# Reading an antibody interface with a HicA toxin

The starting design is an antibody Fv that sits against a HicA-family addiction module toxin from Actinomycetota, using loops from its heavy chain (HC) and light chain (LC). All structures and binding effects here are computed predictions, not laboratory measurements.

Target: MVSELPTRKVVKAFKDAGWTRGRTQGSHSVYDCPCGQHTFSLPDGHKTISPGVVRKVNDALTSCKEK

Starting design: VH: QVQLVQSGAEVKKPGSSVKVSCKASGGSLYRHAVGWVRQAPGQGLEWVGSVVVRLDYINYARKFQGRVTITADKSSNIAYMELTSLRFEDTAVYYCARFDLTPPKSPGSPSLTFLAVWGQGTTVTVSS VL: QSALTQPPSASGSPGQSVTISCTGTYNSGVNMDGVSWYQQHAGKVPKLMIFEASKRPSGVPDRFSGSKSGNTASLTVSGLQAEDEADYYCSSELGGTGVLVFGGGTKLTVL

Here is the predicted structure of the unmutated complex.
Amino acid sequence: MVSELPTRKVVKAFKDAGWTRGRTQGSHSVYDCPCGQHTFSLPDGHKTISPGVVRKVNDALTSCKEK
Amino acid sequence: QVQLVQSGAEVKKPGSSVKVSCKASGGSLYRHAVGWVRQAPGQGLEWVGSVVVRLDYINYARKFQGRVTITADKSSNIAYMELTSLRFEDTAVYYCARFDLTPPKSPGSPSLTFLAVWGQGTTVTVSS
Amino acid sequence: QSALTQPPSASGSPGQSVTISCTGTYNSGVNMDGVSWYQQHAGKVPKLMIFEASKRPSGVPDRFSGSKSGNTASLTVSGLQAEDEADYYCSSELGGTGVLVFGGGTKLTVL
């Protein structure tokens, strides 16, 4: 069985990496990376994050160099 | 180059537990995933489960759900697989492998989930 | 029963070509576009030979090739050599989930 990841764990991962939550539209919030060069639209209005989004989250968190 | 070195062979009694370690050197596990594959004597390869280390995102094959625990310690760069309530049919070589959950580049593109880096395997023998 | 079906054995003479099939079970959720192939000599660690159905990692001889047609992936070993005698496994991901399945394996014998 493929599990979904609780949204709170993903939000914590963004915050721990220094991303900030910006505007929210419907079920999505835009997160801004600490370097200012990247954004990510996360469906954080849902209790869990689908496997496909987990892949994109992991890729996004890896792409931004922290200061 | 990343290398995965696993803990040594284990001989266990039925009903006991085993915990296999998988230490990475030459690269970090933190931004990656670790998968576990087993192979019983004379049998094929079988997926056990995985952990995406940074997100603590864990999946288990249905067959092992309830008996397996997969973890990773990012500070020591070691992943673990623990299998409980051991049975004779759990006798196998257990491999760890590193992979990434890379998103498809475009609609219809395949995922890049494949196992290029393997540990040497850990033989677990369940015998009375 | 695996969602990927392989013949249990295959054989060929030195210098010939052998093709091993890997067929996905209908409605299993297997992603045939991402099939990988692994070679395993007896007592050894599996080695990645093909990924993304047809791509070869660095260091894999070009006599190993992969293809996909419909719901069947194929591994072709041309110019067959004695060292090609091994077990071969196909694998793919269930629906982009990061969970892998393996075919039952094919024992390739070089005659």

Numbering is sequential along each chain, and residues without an HC or LC label belong to the target.

In CDR-H2, HC Arg54 meets target Leu61, HC Leu55 touches Leu5 and Val57, and HC Asp56 pairs with Lys9, while HC Tyr57, HC Ile58 and HC Asn59 hydrogen-bond to Ser3. CDR-H3 and CDR-L3 meet at target Arg55, which forms a salt bridge with LC Glu93. Each mutant is built on and compared with the baseline, the best design so far.

## 1. HC Leu55Phe and LC Thr97Ser

Q: What happens when HC Leu55Phe adds a ring and LC Thr97Ser removes a methyl group?

A: The mutant scores below the baseline. HC Leu55 lies against target Leu5 and Val57, and LC Thr97 against Val2. The mutant has no reliable predicted placement, so its contacts are unknown, and neither replacement can be blamed alone.

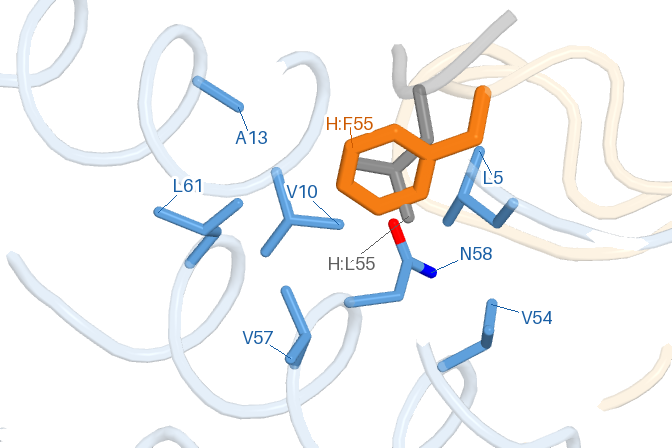
HC Leu55Phe near target Leu5 and Val57, with the old side chain gray, the new one orange and target residues blue. These views use one predicted model apiece and draw its polar contacts as dashes; a bond that most other predictions lack is treated as absent in the text.

## 2. HC Leu55Gly and HC Pro103Thr

Q: How do HC Leu55Gly and HC Pro103Thr, which both allow more backbone movement, fare?

A: Computed binding goes down. Glycine removes the side chain touching target Leu5 and Val57, and threonine replaces the ring resting on Arg55 and Asp59. Either could matter, but the new arrangement is uncertain.

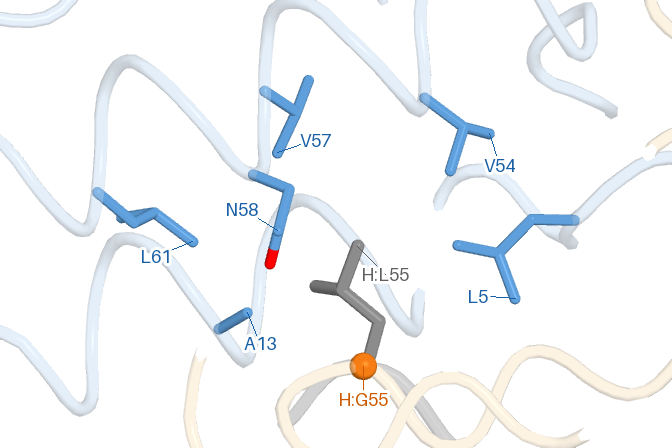
HC Leu55Gly, overlaid on the baseline pose, near target Leu5 and Val57.

## 3. HC Pro103Ser

Q: What does HC Pro103Ser do alone?

A: It gives a predicted loss. The proline's contact with target Arg55 and Asp59, or its stiffening of the loop, probably helps. Without a dependable model of the mutant complex, these explanations cannot be separated.

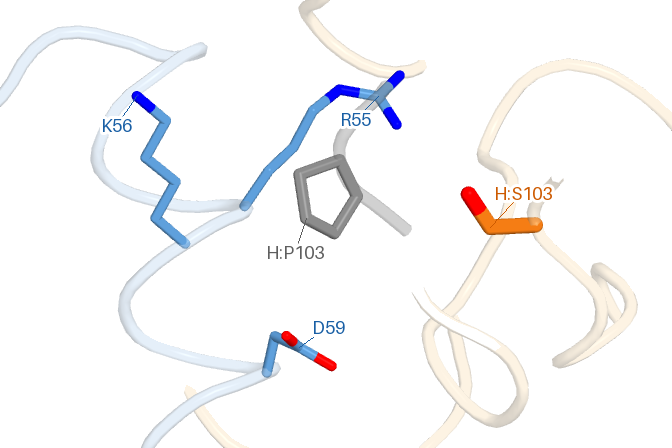
HC Pro103Ser, overlaid on the baseline pose, beside target Arg55, Lys56 and Asp59.

## 4. HC Leu55Pro

Q: How does HC Leu55Pro, an exchange between nonpolar residues, compare?

A: It scores below the baseline and cannot be placed with confidence. Proline is shorter and restricts the backbone, so it may fail to reproduce leucine's fit against target Leu5 and Val57.

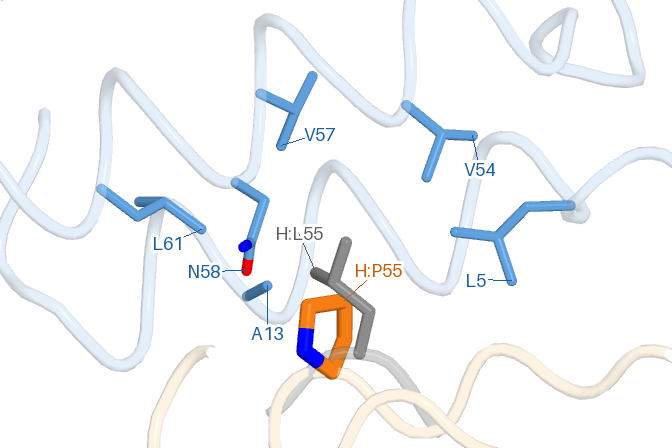
HC Leu55Pro, overlaid on the baseline pose, near target Leu5, Val54 and Val57.

## 5. HC Val52Asn and HC Arg54Ile

Q: What follows when HC Val52Asn adds polarity and HC Arg54Ile removes a charge?

A: The result is a predicted loss. HC Val52 only grazes target Asn58, whereas HC Arg54 leans on Leu61 and hydrogen-bonds to its backbone. An isoleucine side chain cannot make that bond, but the mutant's geometry and each replacement's share remain unclear.

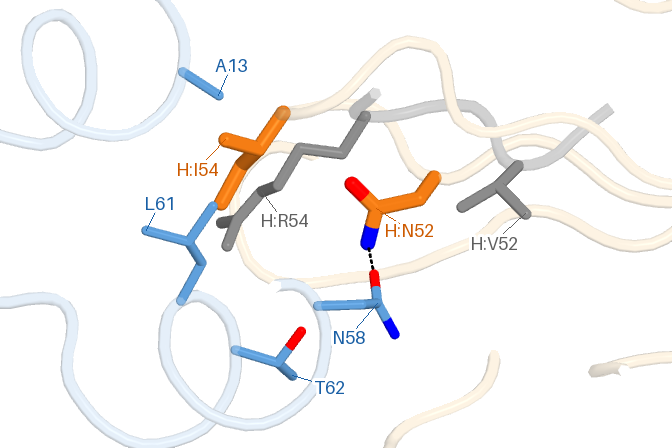
HC Val52Asn and HC Arg54Ile with target Asn58, Leu61 and Thr62.

## 6. HC Tyr57Arg

Q: What if HC Tyr57Arg trades an aromatic ring for a positive charge?

A: Computed binding goes down. The tyrosine bonds to the backbone of target Ser3 and covers Ser3, Leu5 and Val54. Arginine plausibly suits this largely nonpolar patch less well, though its position is unresolved.

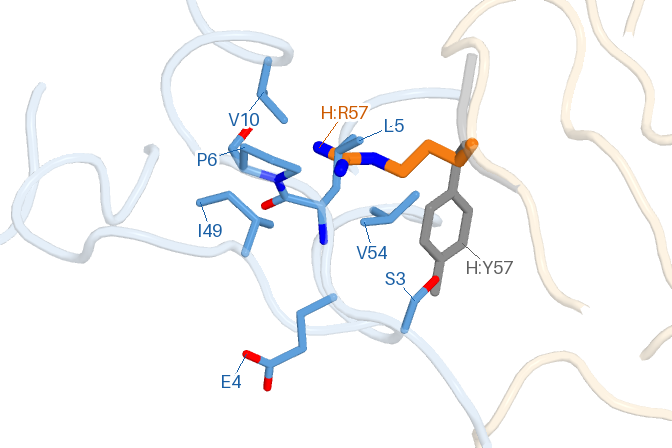
HC Tyr57Arg, overlaid on the baseline pose, near target Ser3, Leu5 and Val54.

## 7. HC Leu55Tyr and HC Tyr57Val

Q: HC Leu55Tyr and HC Tyr57Val move the aromatic ring along the loop, but to what effect?

A: The pair scores below the baseline, which is still the starting design. Both original side chains contact target Leu5, and changing their shapes may spoil that fit. No trustworthy pose emerges to confirm this.

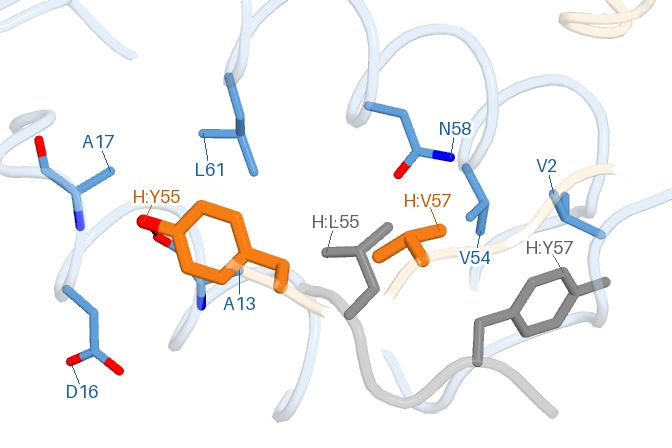
HC Leu55Tyr and HC Tyr57Val with target Ala13, Val54, Asn58 and Leu61.

## 8. HC Pro110Leu

Q: What does HC Pro110Leu do in CDR-H3?

A: It brings a predicted gain and joins the baseline. The proline has no stable target contact, while leucine reaches Arg55. HC Ser111 gains hydrogen bonds to Arg55 and Asp59 as HC Leu101 and HC Thr102 release Arg55, suggesting that the loop resettles more favorably.

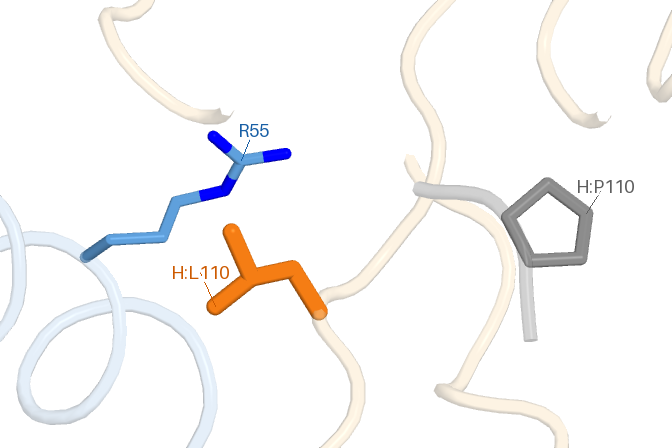
HC Pro110Leu beside target Arg55, with the earlier binder overlaid on the mutant's pose.

## 9. HC Arg54Met

Q: How does HC Arg54Met, still long but uncharged, perform?

A: Computed binding goes down sharply. Arginine rests against target Leu61 in this baseline. Methionine could in principle do likewise, but the complex is too uncertain for contacts to explain the drop.

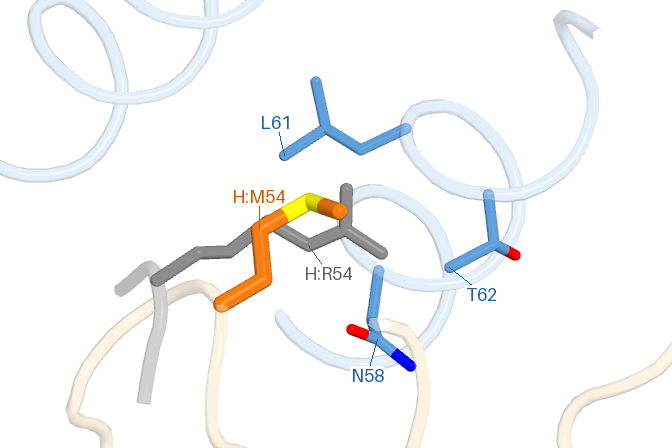
HC Arg54Met near target Asn58, Leu61 and Thr62.

## 10. HC Leu55Met and HC Asn59Trp

Q: What comes of pairing HC Leu55Met with HC Asn59Trp?

A: The mutant scores far below the baseline. Here HC Leu55 touches target Leu5, Ala13 and Asn58, while HC Asn59 touches Val2 and bonds to the Ser3 backbone. Methionine's flexibility or tryptophan's bulk could be responsible, as no convincing placement distinguishes them.

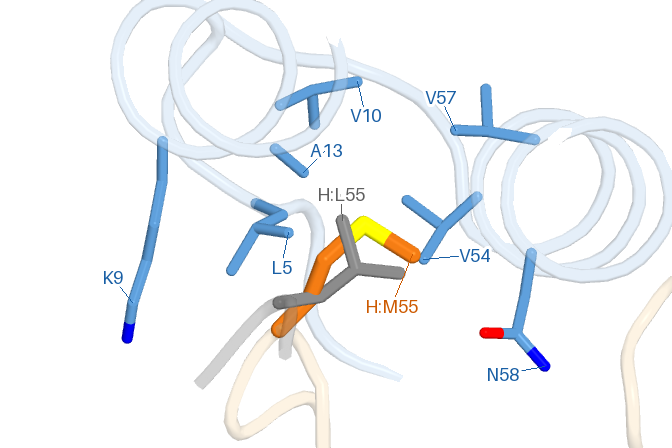
HC Leu55Met among target Leu5, Ala13 and Asn58.

## 11. LC Gly96Tyr

Q: What happens when LC Gly96Tyr puts a large side chain into CDR-L3?

A: Computed binding goes up, and the replacement is carried forward with HC Pro110Leu. Tyrosine keeps glycine's backbone hydrogen bond to target Arg55 and adds packing against it, a likely benefit because aromatic rings pair well with arginine. Elsewhere, HC Arg54 gains a bond to the Asn58 backbone and HC Ser111 loses one to Arg55.

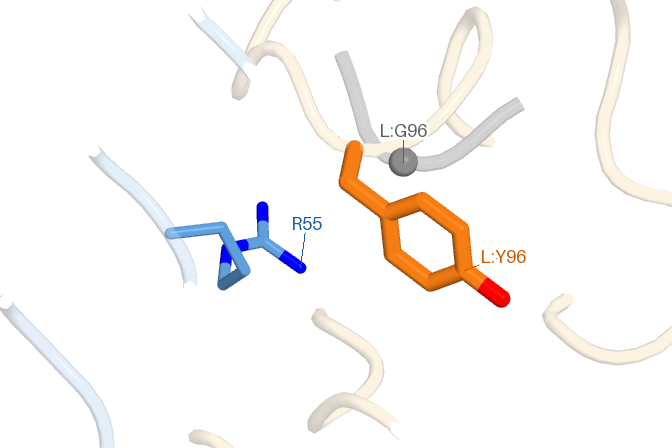
LC Gly96Tyr beside target Arg55.

## 12. HC Arg54Met

Q: How does HC Arg54Met fare with LC Tyr96 present?

A: It again produces a large predicted loss. Methionine keeps the contact with target Leu61 but gives up arginine's hydrogen bonds to Asn58 and Thr62. Bonds from HC Asn59 to Ser3 and HC Ser111 to Arg55 also disappear. Losing polar contacts without compensation is the probable cost.

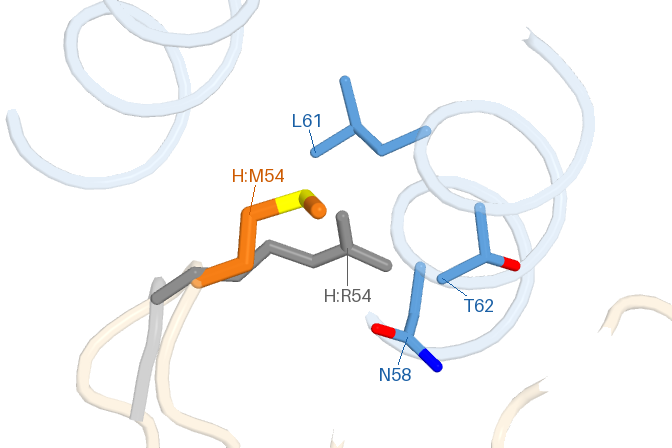
HC Arg54Met with target Asn58, Leu61 and Thr62.

## 13. HC Leu112Trp

Q: What does the larger side chain of HC Leu112Trp bring?

A: The mutant scores below the baseline. Leucine hardly reaches target Arg55, whereas tryptophan presses against Arg55 and Asn58. However, HC Arg54 loses its bonds to Asn58 and Thr62 and turns to the Leu61 backbone. That exchange may outweigh the added packing.

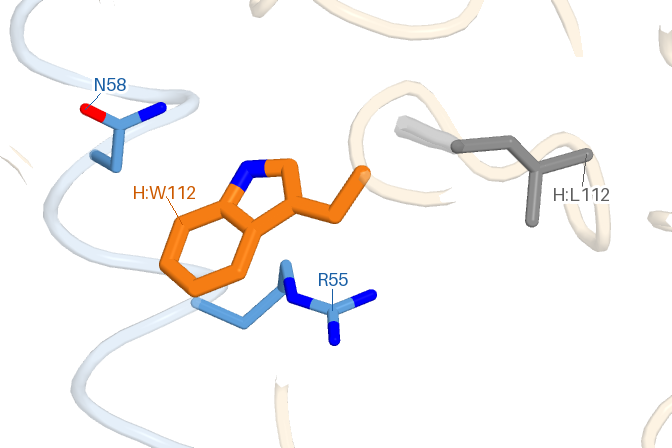
HC Leu112Trp beside target Arg55 and Asn58.

## 14. HC Arg54Met and LC Gly98Tyr

Q: What if HC Arg54Met comes together with LC Gly98Tyr?

A: The pair scores above the baseline, and both are kept. Where glycine only brushes target Arg55, LC Tyr98 lies against it and hydrogen-bonds to Arg55 and Asn58. HC Met54 retains the Leu61 contact, and HC Leu55 adds Val10 and Val57.

Mutant 12 tests the methionine alone on the same baseline, so the rescue traces to the tyrosine, perhaps because it gives Asn58 a new polar partner. Whether methionine helps alongside it is untested.

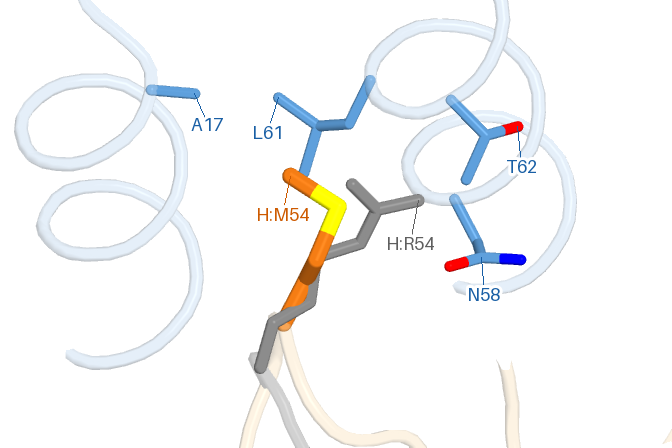
HC Arg54Met near target Ala17, Asn58, Leu61 and Thr62.

## 15. HC Leu55Phe

Q: How does HC Leu55Phe behave as a single replacement?

A: The predicted loss is large. Leucine nestles among target Leu5, Val10, Ala13, Val57, Asn58 and Leu61. Phenylalanine keeps most of these but trades Val10 for Val54, while LC Tyr98 loses its bond to Asn58. The bulkier ring may shift the surrounding interface.

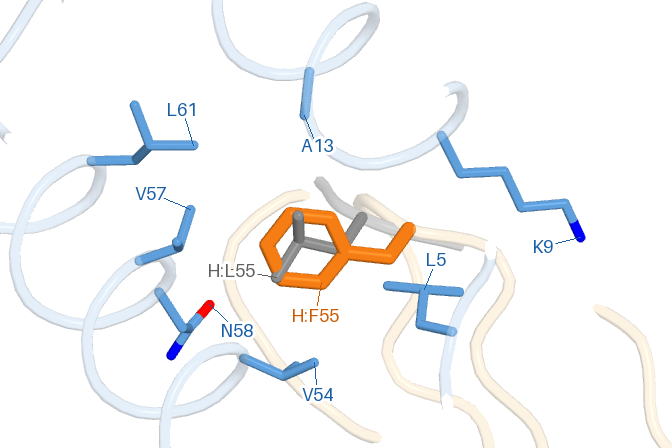
HC Leu55Phe among target Leu5, Ala13, Val54, Val57 and Leu61.

## 16. HC Asn59Ser

Q: What is the effect of shortening a polar side chain with HC Asn59Ser?

A: Computed binding goes down. Asparagine hydrogen-bonds to target Ser3, while serine merely skims Met1 and seems too short to keep the bond. HC Asp56 also loses its backbone bond to Lys9.

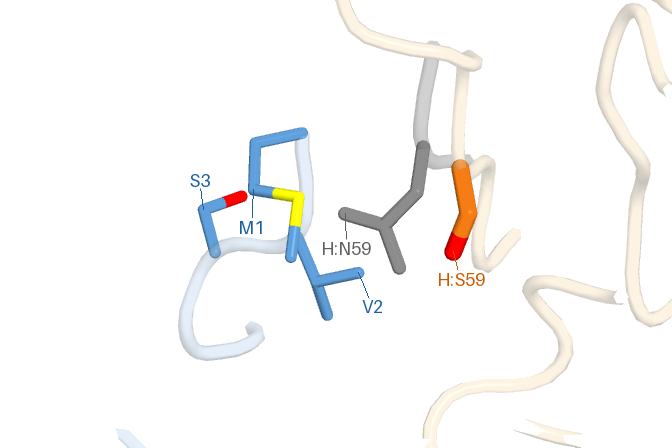
HC Asn59Ser near target Met1, Val2 and Ser3.

## 17. LC Tyr98Leu

Q: Where does LC Tyr98Leu, which leaves a purely nonpolar side chain, land?

A: It scores below the baseline. Leucine still touches target Arg55 but lacks tyrosine's hydrogen bonds to Arg55 and Asn58, suggesting that this position contributes polar bonding as well as bulk.

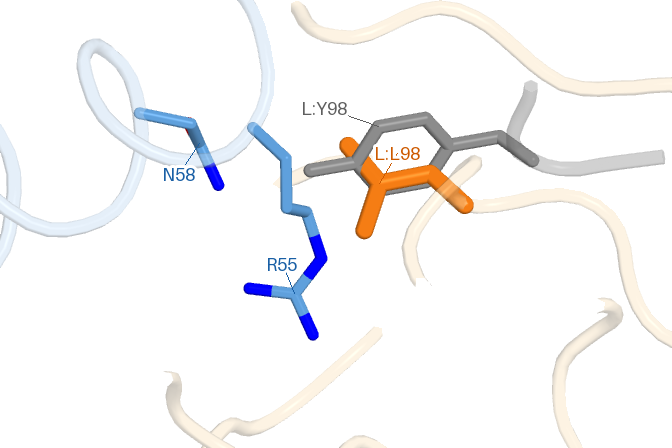
LC Tyr98Leu beside target Arg55 and Asn58.

## The resulting design

The best design is mutant 14, carrying HC Arg54Met, HC Pro110Leu, LC Gly96Tyr and LC Gly98Tyr. It scores far above the start in predicted binding, and its interface is modelled with confidence.

Final design: VH: QVQLVQSGAEVKKPGSSVKVSCKASGGSLYRHAVGWVRQAPGQGLEWVGSVVVMLDYINYARKFQGRVTITADKSSNIAYMELTSLRFEDTAVYYCARFDLTPPKSPGSLSLTFLAVWGQGTTVTVSS VL: QSALTQPPSASGSPGQSVTISCTGTYNSGVNMDGVSWYQQHAGKVPKLMIFEASKRPSGVPDRFSGSKSGNTASLTVSGLQAEDEADYYCSSELGYTYVLVFGGGTKLTVL

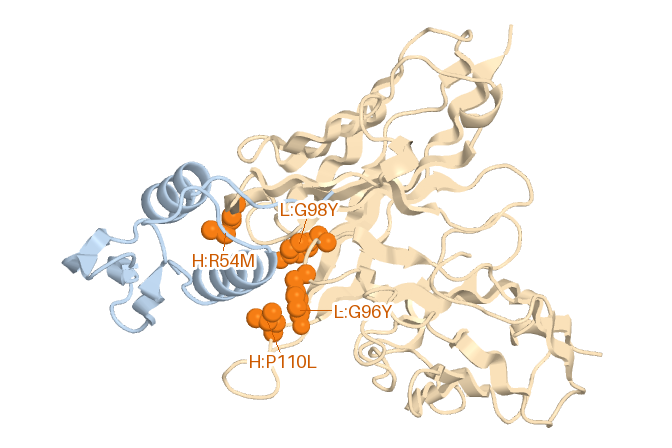
The final complex, with the target pale blue, the binder pale orange and side chains that differ from the start as orange spheres.

## What this target wants

The predictions favor surrounding target Arg55, since every gain adds a side chain against it. LC Glu93 supplies the opposite charge, HC Leu110 and LC Tyr96 supply packing, and HC Ser111 bonds to Arg55 and Asp59. At LC position 98, tyrosine, which also bonds to Asn58, is preferred over leucine.

On the target's nonpolar face, they favor leucine at HC position 55 and tyrosine at HC position 57. Polar residues border that patch, with HC Asp56 pairing with Lys9 and HC Asn59 reaching Ser3. HC position 54 covers Leu61, but methionine succeeds there only alongside LC Tyr98.

The predictions argue against reshaping HC Leu55, putting arginine at HC position 57, shortening HC Asn59 or exchanging HC Pro103 for serine. They also disfavor added bulk that costs hydrogen bonds to target Asn58, even when it makes new contact with Arg55.